# Side-chain variants of a minibinder against a CheW-like protein

The target was a CheW-like domain-containing protein from Gammaproteobacteria, and the sequence used may represent a single domain. Its binding site combined a largely hydrophobic patch of strands with neighbouring loops and a helix near the C-terminus.

Target sequence: MQTYPFKTGAFPDADIPILPQPETAEETRVESVFAIRIGSQGFLVPADKHCEVLDKIAVNKLPNVHSWISGILNVRGNLVPVFDLHIVLEESLAHHGKRKLFAIGRGHEAMALWIDGFPEIKDRATLSPLHELPALPQTLQDFAVCGYRQDGQLWLDIIFNDLFLALGQHHHATEGMAT

Starting minibinder, 63 residues: PSGFKVRVEVKRDPEDPSRRYLRLILEGERTPIIIDVDAPPDEKEAEREAEEHKELIEELLAQ

Predicted structure:
Amino acid sequence: MQTYPFKTGAFPDADIPILPQPETAEETRVESVFAIRIGSQGFLVPADKHCEVLDKIAVNKLPNVHSWISGILNVRGNLVPVFDLHIVLEESLAHHGKRKLFAIGRGHEAMALWIDGFPEIKDRATLSPLHELPALPQTLQDFAVCGYRQDGQLWLDIIFNDLFLALGQHHHATEGMAT
Amino acid sequence: PSGFKVRVEVKRDPEDPSRRYLRLILEGERTPIIIDVDAPPDEKEAEREAEEHKELIEELLAQ
């Protein structure tokens, strides 16, 4: 071939176009999530949320709150309420030696909860989505969006902000006869 | 001093107006954090506890 690419005419690398160059941008995206454990329950938190493990911070107790409200923290000038879902879910407290505080959210909207061990980072694509959620504790039913399985563990996607709002205000919910 | 505000309201239970609760309202720039706290039925005692909770939270902010 002449030194020209096959082609027509005067442009030397003309058949190139082809540079099927795909954008080199990777099209595969890793959809990372944080995976946390609370008793026998596993939960996923989207990685686009600000999350932080709070270490060596004492929780300031509030008098006369529900037992699942452990108190409040000051995190860099922001007050962050602390919830203990082990109590709400009736999970064993035998895990006391390995619990960590895990904060979800930024600034004034941050909320924290006790978790068992450290959070893990998972690729959502490695989790097997469930077609239908199994039976869940009543406390979680209205807040669970979807679920996954991996290695025999159920992982739940929960709307944490809605759950925490309900748990903070759960003093005067009933009206009339409960059915 | 931050843009973080603390309010505590003494409220009546809508199901039983002889009972009261405190509503702790932690207001930032967006959705407030709301925590309800049991209160004594006596209005003066409830107001005193509301002030005590507010002072506690304000002390935590000052740290």

The binder's third strand and its helix met the target around Pro63, Asn64, Ile72, Leu79, Pro81 and Gln169, while its loops reached the target's His108, Glu109 and Glu175. All structures and outcomes here were computed, not measured in an experiment. Each round made one substitution in the parent sequence, meaning the best design up to that point.

## Round 1: Asp38 to His

Changing Asp38 to His, in the binder's third strand, gave a far poorer predicted binder. Asp38 had formed a backbone-to-backbone hydrogen bond with target Asn64, whereas the variant could not be placed reliably. Histidine has the same backbone groups, so that bond alone did not explain the loss.

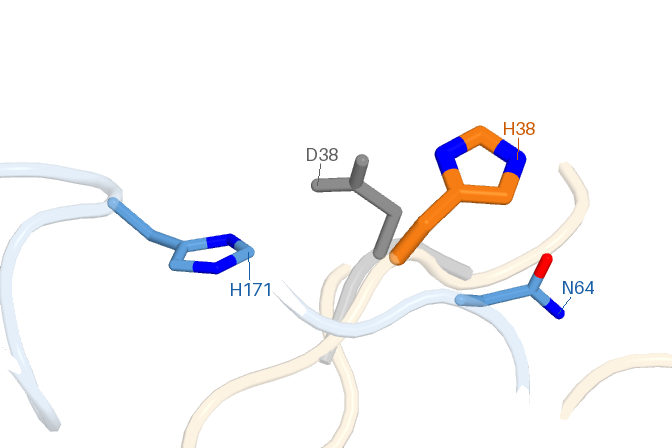
Asp38 to His, overlaid on the parent's pose, with the old side chain gray, the new one orange, and target Asn64 and His171 blue. Each close-up shows one of several predicted models, with close polar atoms joined by dashes; only those that persist from model to model count as bonds in the text.

## Round 2: His53 to Thr

Predicted affinity was much lower when His53, in the binder's helix, became Thr. The histidine had rested against target Pro63 and hydrogen-bonded to its backbone. No dependable complex emerged with threonine, which was probably too short to do the same.

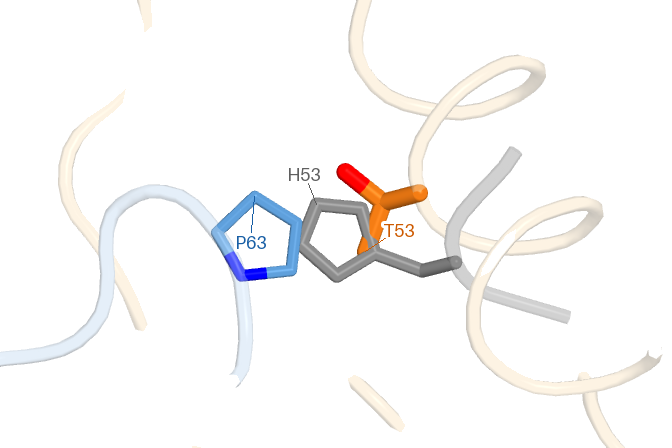
His53 to Thr, beside target Pro63.

## Round 3: Glu15 to Asn

The binder loop substitution Glu15 to Asn left predicted binding essentially unchanged and was not kept. Glu15 had touched the similarly charged target Glu175, while Asn15 made no consistent contact. Relief from repulsion may have offset the lost contact, or neither mattered much.

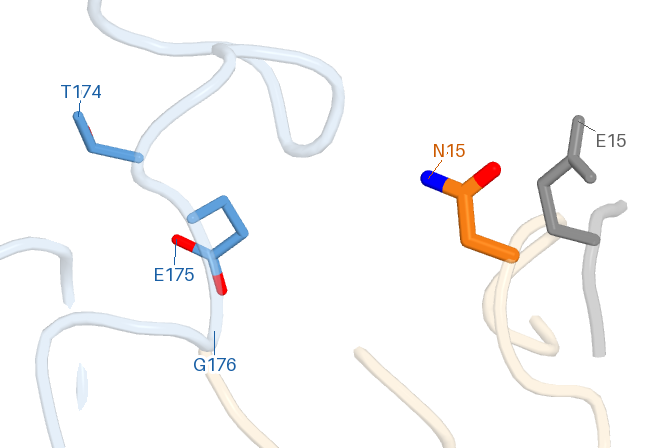
Glu15 to Asn, near target Thr174, Glu175 and Gly176.

## Round 4: Glu49 to Lys

With Glu49 changed to Lys in its helix, the binder was predicted to bind far more weakly. Glu49 had only grazed target Asn64, yet the variant's placement became uncertain. The contacts did not account for this, though reversing the charge may have upset the binder's own electrostatics.

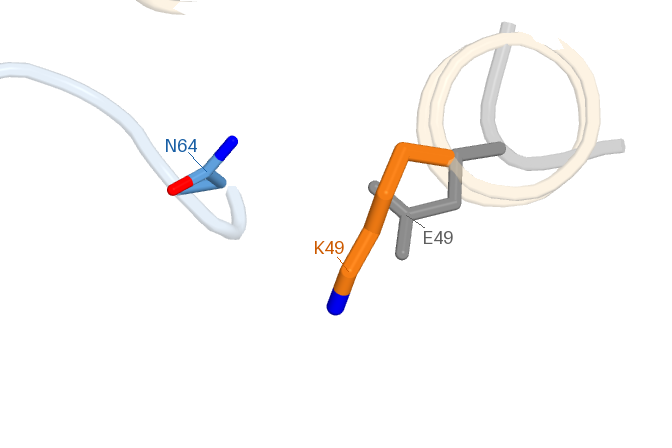
Glu49 to Lys, with target Asn64.

## Round 5: Ile34 to Lys

The modelled interface deteriorated when Ile34, in the binder's third strand, became Lys. Isoleucine had lain against target Gln169, and lysine yielded no trustworthy arrangement. A branched, nonpolar residue may have supported both strand and contact better than a flexible, charged one.

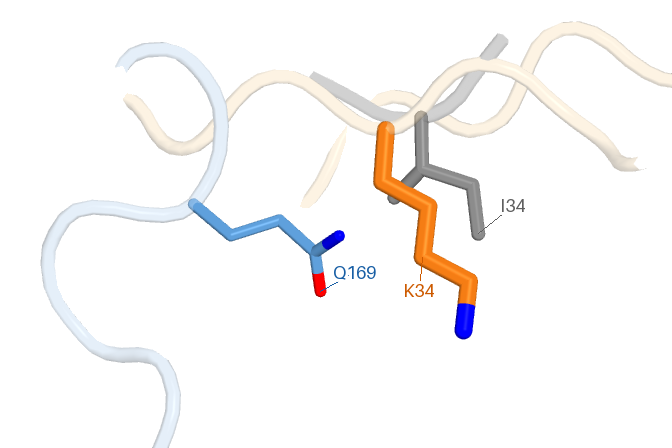
Ile34 to Lys, next to target Gln169.

## Round 6: Ile35 to Thr

Ile35 to Thr, one position along the strand, reduced predicted binding. Ile35 had made hydrophobic contact with target Ile72, but the variant had no clear binding mode. Threonine kept the branching, so its smaller size and polar hydroxyl were the likelier problems.

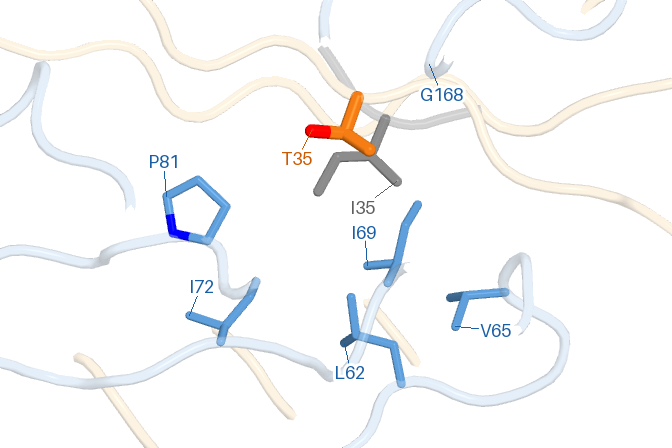
Ile35 to Thr, among target Leu62, Val65, Ile69, Ile72 and Pro81.

## Round 7: Ile33 to Val

Shortening the binder's Ile33 to Val left predicted affinity about the same, and the parent sequence was retained. Both side chains reached target Pro81 from the third strand, suggesting that isoleucine's extra carbon added little.

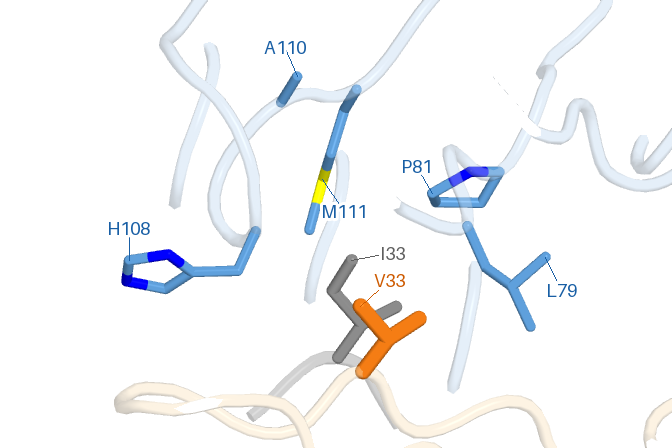
Ile33 to Val, near target Leu79, Pro81 and His108.

## Round 8: Val37 to Thr

Val37 to Thr, also in the third strand, made a poorer predicted binder. Valine had sat against target Asn64, and with threonine the complex was no longer well defined. The two are nearly the same shape, which pointed to polarity as the cause.

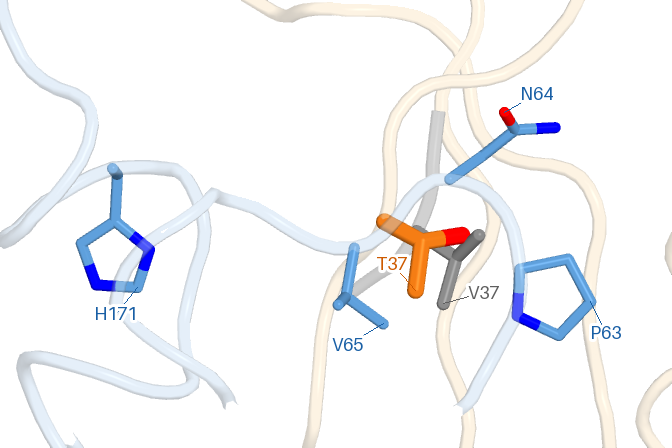
Val37 to Thr, with target Pro63, Asn64, Val65 and His171.

## Round 9: Glu29 to Asp

Predicted binding held steady when the binder's loop residue Glu29 became Asp. Glutamate had only brushed target His108, while aspartate lay against it and formed a hydrogen bond. Exposed hydrogen bonds compete with water, perhaps explaining why this one brought no clear gain. Glu29 stayed.

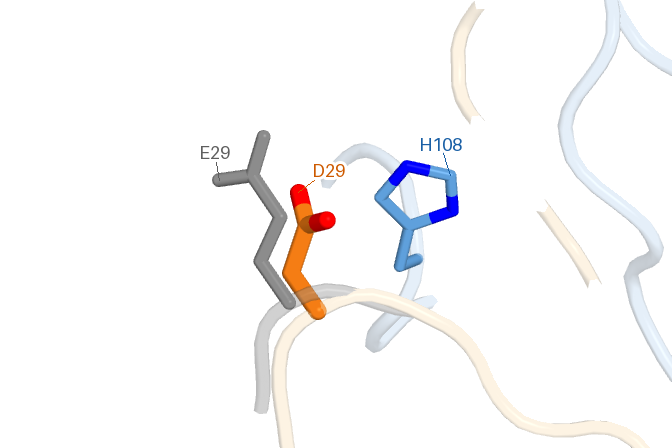
Glu29 to Asp, beside target His108.

## Round 10: Tyr21 to Gln

Changing Tyr21 to Gln, in the binder's second strand, lowered predicted affinity. Tyrosine had made no persistent target contact, so the contacts left the variant's doubtful placement unexplained. The ring may have supported the binder's own fold.

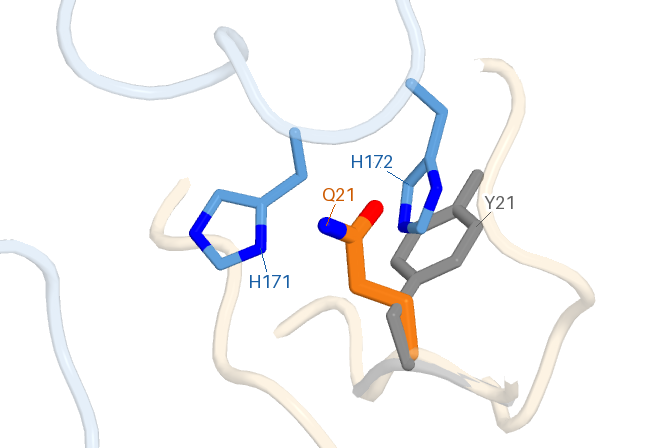
Tyr21 to Gln, overlaid on the parent's pose, with target His171 and His172.

## Round 11: Leu60 to Phe

The variant carrying Leu60 to Phe, near the end of the binder's helix, was predicted to bind more weakly. Leu60 had nestled against target Asn60 and Ile72, with a backbone hydrogen bond to Asn74. Phenylalanine gave no convincing fit, possibly because its rigid ring was too bulky.

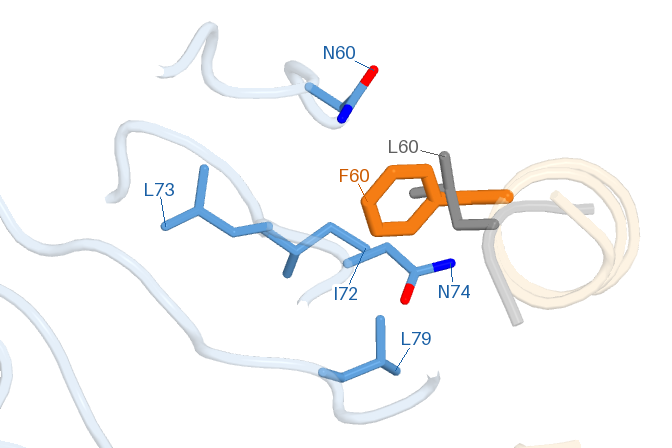
Leu60 to Phe, among target Asn60, Ile72, Asn74 and Leu79.

## Round 12: Phe4 to Trp

Phe4 to Trp, in the binder's N-terminal loop, gave a far better predicted binder. Tryptophan kept phenylalanine's contacts with target Leu79 and His108, added Asn78, and hydrogen-bonded to the backbone of Gly77. Binder Glu29 also settled against target His108, gaining a backbone hydrogen bond. The larger ring and its NH donor plausibly suited this partly polar surface. This variant became the parent sequence.

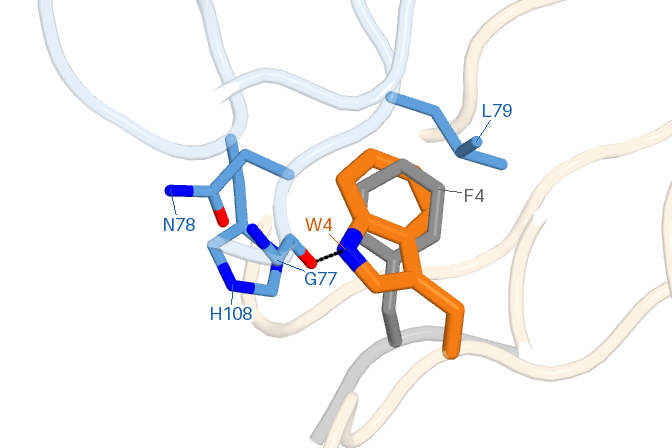
Phe4 to Trp, with target Gly77, Asn78, Leu79 and His108.

## Round 13: Leu60 to Ile

The modelled interface improved when the binder's Leu60 became Ile. In the parent sequence, leucine had touched target Asn60, Ile72, Asn74 and Leu79. Isoleucine retained only the first two, along with the backbone hydrogen bond to Asn74. However, binder Leu61 gained a backbone hydrogen bond to target Asn74, and binder Gln63 a hydrogen bond to target Asn60. The altered branching may have seated the helix end better. Ile60 was carried forward with Trp4.

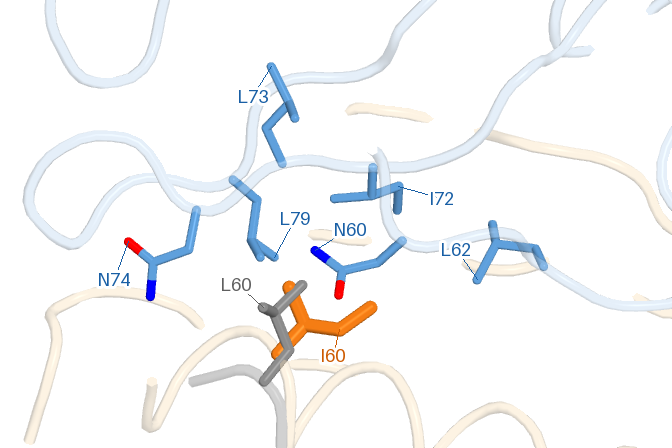
Leu60 to Ile, among target Asn60, Leu62, Ile72, Asn74 and Leu79.

## Round 14: Glu29 to Phe

Changing the binder's Glu29 to Phe made no appreciable difference to predicted affinity and was not adopted. Phenylalanine maintained contact with target His108 but lost the backbone hydrogen bond. Together with the aspartate result, this suggested a tolerant position.

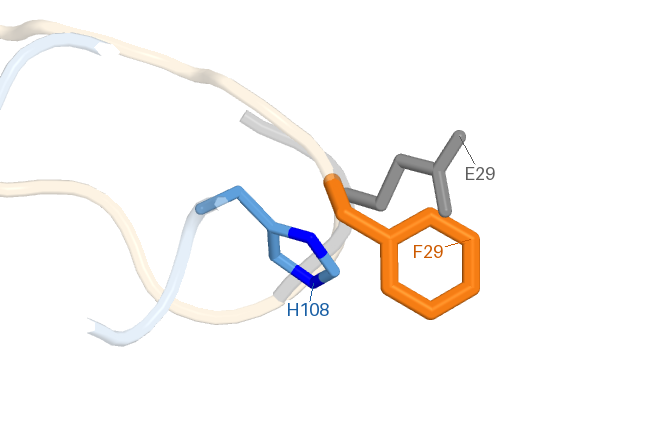
Glu29 to Phe, next to target His108.

## Round 15: Trp4 to Tyr

Predicted binding was reduced when the binder's Trp4 became Tyr. In the current parent sequence, tryptophan hydrogen-bonded to target Asn78 and lay across Asn78, Leu79 and His108. Tyrosine touched the latter two and hydrogen-bonded to His108, but lost Asn78. Tryptophan's broader reach therefore seemed to matter more than simply having a donor.

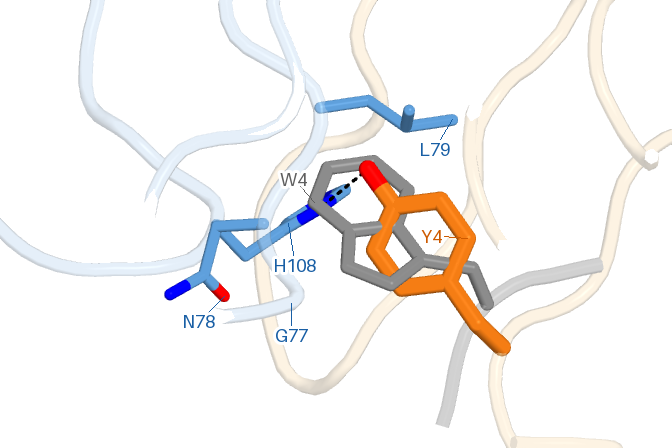
Trp4 to Tyr, with target Gly77, Asn78, Leu79 and His108.

## Round 16: Val37 to Leu

Enlarging Val37 to Leu produced a poorer predicted binder. The residue's contact moved from target Asn64 to Val65, and binder Ile35 lost touch with target Ile72. Leucine may have nudged the strand aside; taken with threonine, it implied that both shape and polarity counted here.

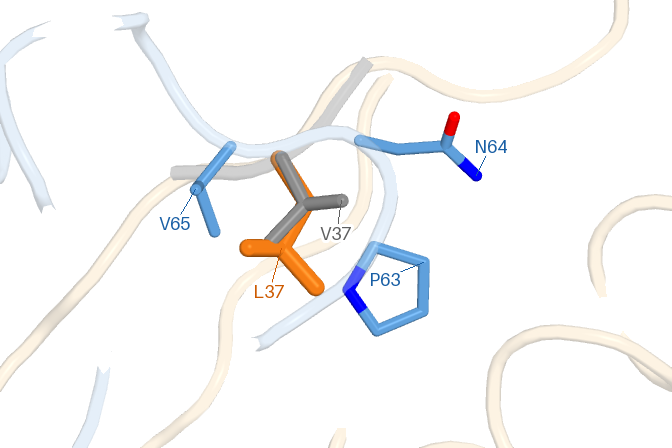
Val37 to Leu, near target Pro63, Asn64 and Val65.

## Round 17: Ile60 to Glu

Predicted affinity fell sharply when the binder's Ile60 became Glu. Isoleucine had contacted target Asn60 and Ile72 and made a backbone hydrogen bond to Asn74, whereas the variant could not be positioned with confidence. Partly burying a carboxylate beside hydrophobic Ile72 was probably costly.

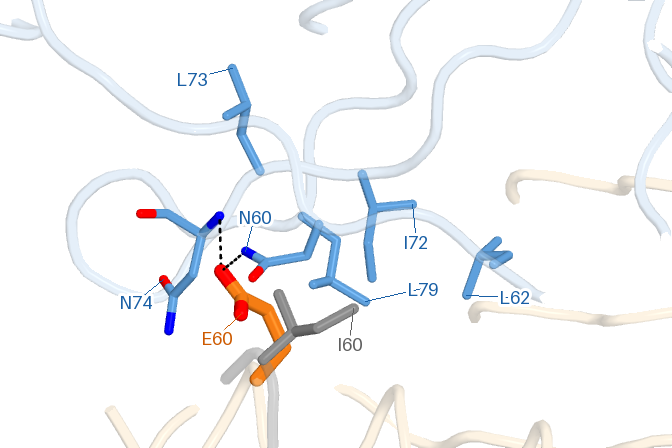
Ile60 to Glu, among target Asn60, Leu62, Ile72, Asn74 and Leu79.

## The best design

The round 13 variant, carrying Phe4 to Trp and Leu60 to Ile, ranked highest. Its interface was confidently modelled, and it was predicted to bind far more tightly than the starting design.

Final sequence: PSGWKVRVEVKRDPEDPSRRYLRLILEGERTPIIIDVDAPPDEKEAEREAEEHKELIEEILAQ

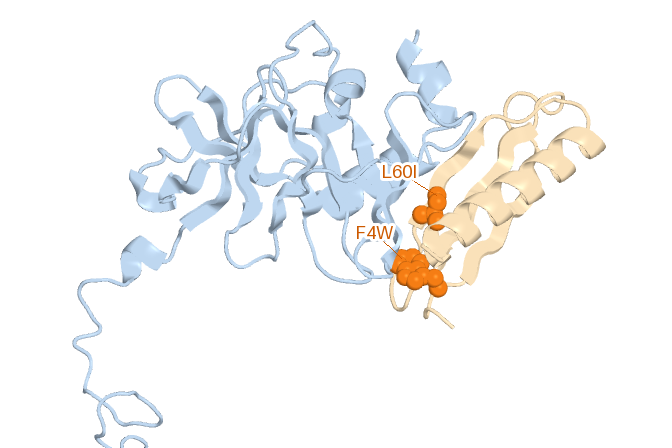
The final complex, with the target pale blue, the binder pale orange, and the substituted Trp4 and Ile60 side chains as orange spheres.

## What this target wants from a binder

The predictions favored tryptophan at binder position 4, spanning target Asn78, Leu79 and His108, and an aliphatic residue at position 60 against target Ile72, with isoleucine ahead of leucine. They also favored keeping binder His53 against target Pro63, and a third strand with nonpolar, beta-branched residues at 34, 35 and 37. That strand made backbone hydrogen bonds from Asp36 and Asp38 to target Gly168 and Asn64, respectively.

Binder positions 15, 29 and 33 tolerated the substitutions tried. The predictions argued against smaller rings at 4, Phe or Glu at 60, polar replacements at 34, 35 or 37, Leu at 37, His at 38 and Thr at 53. They also favored retaining the binder's Tyr21 and Glu49, even though these made little or no contact with the target.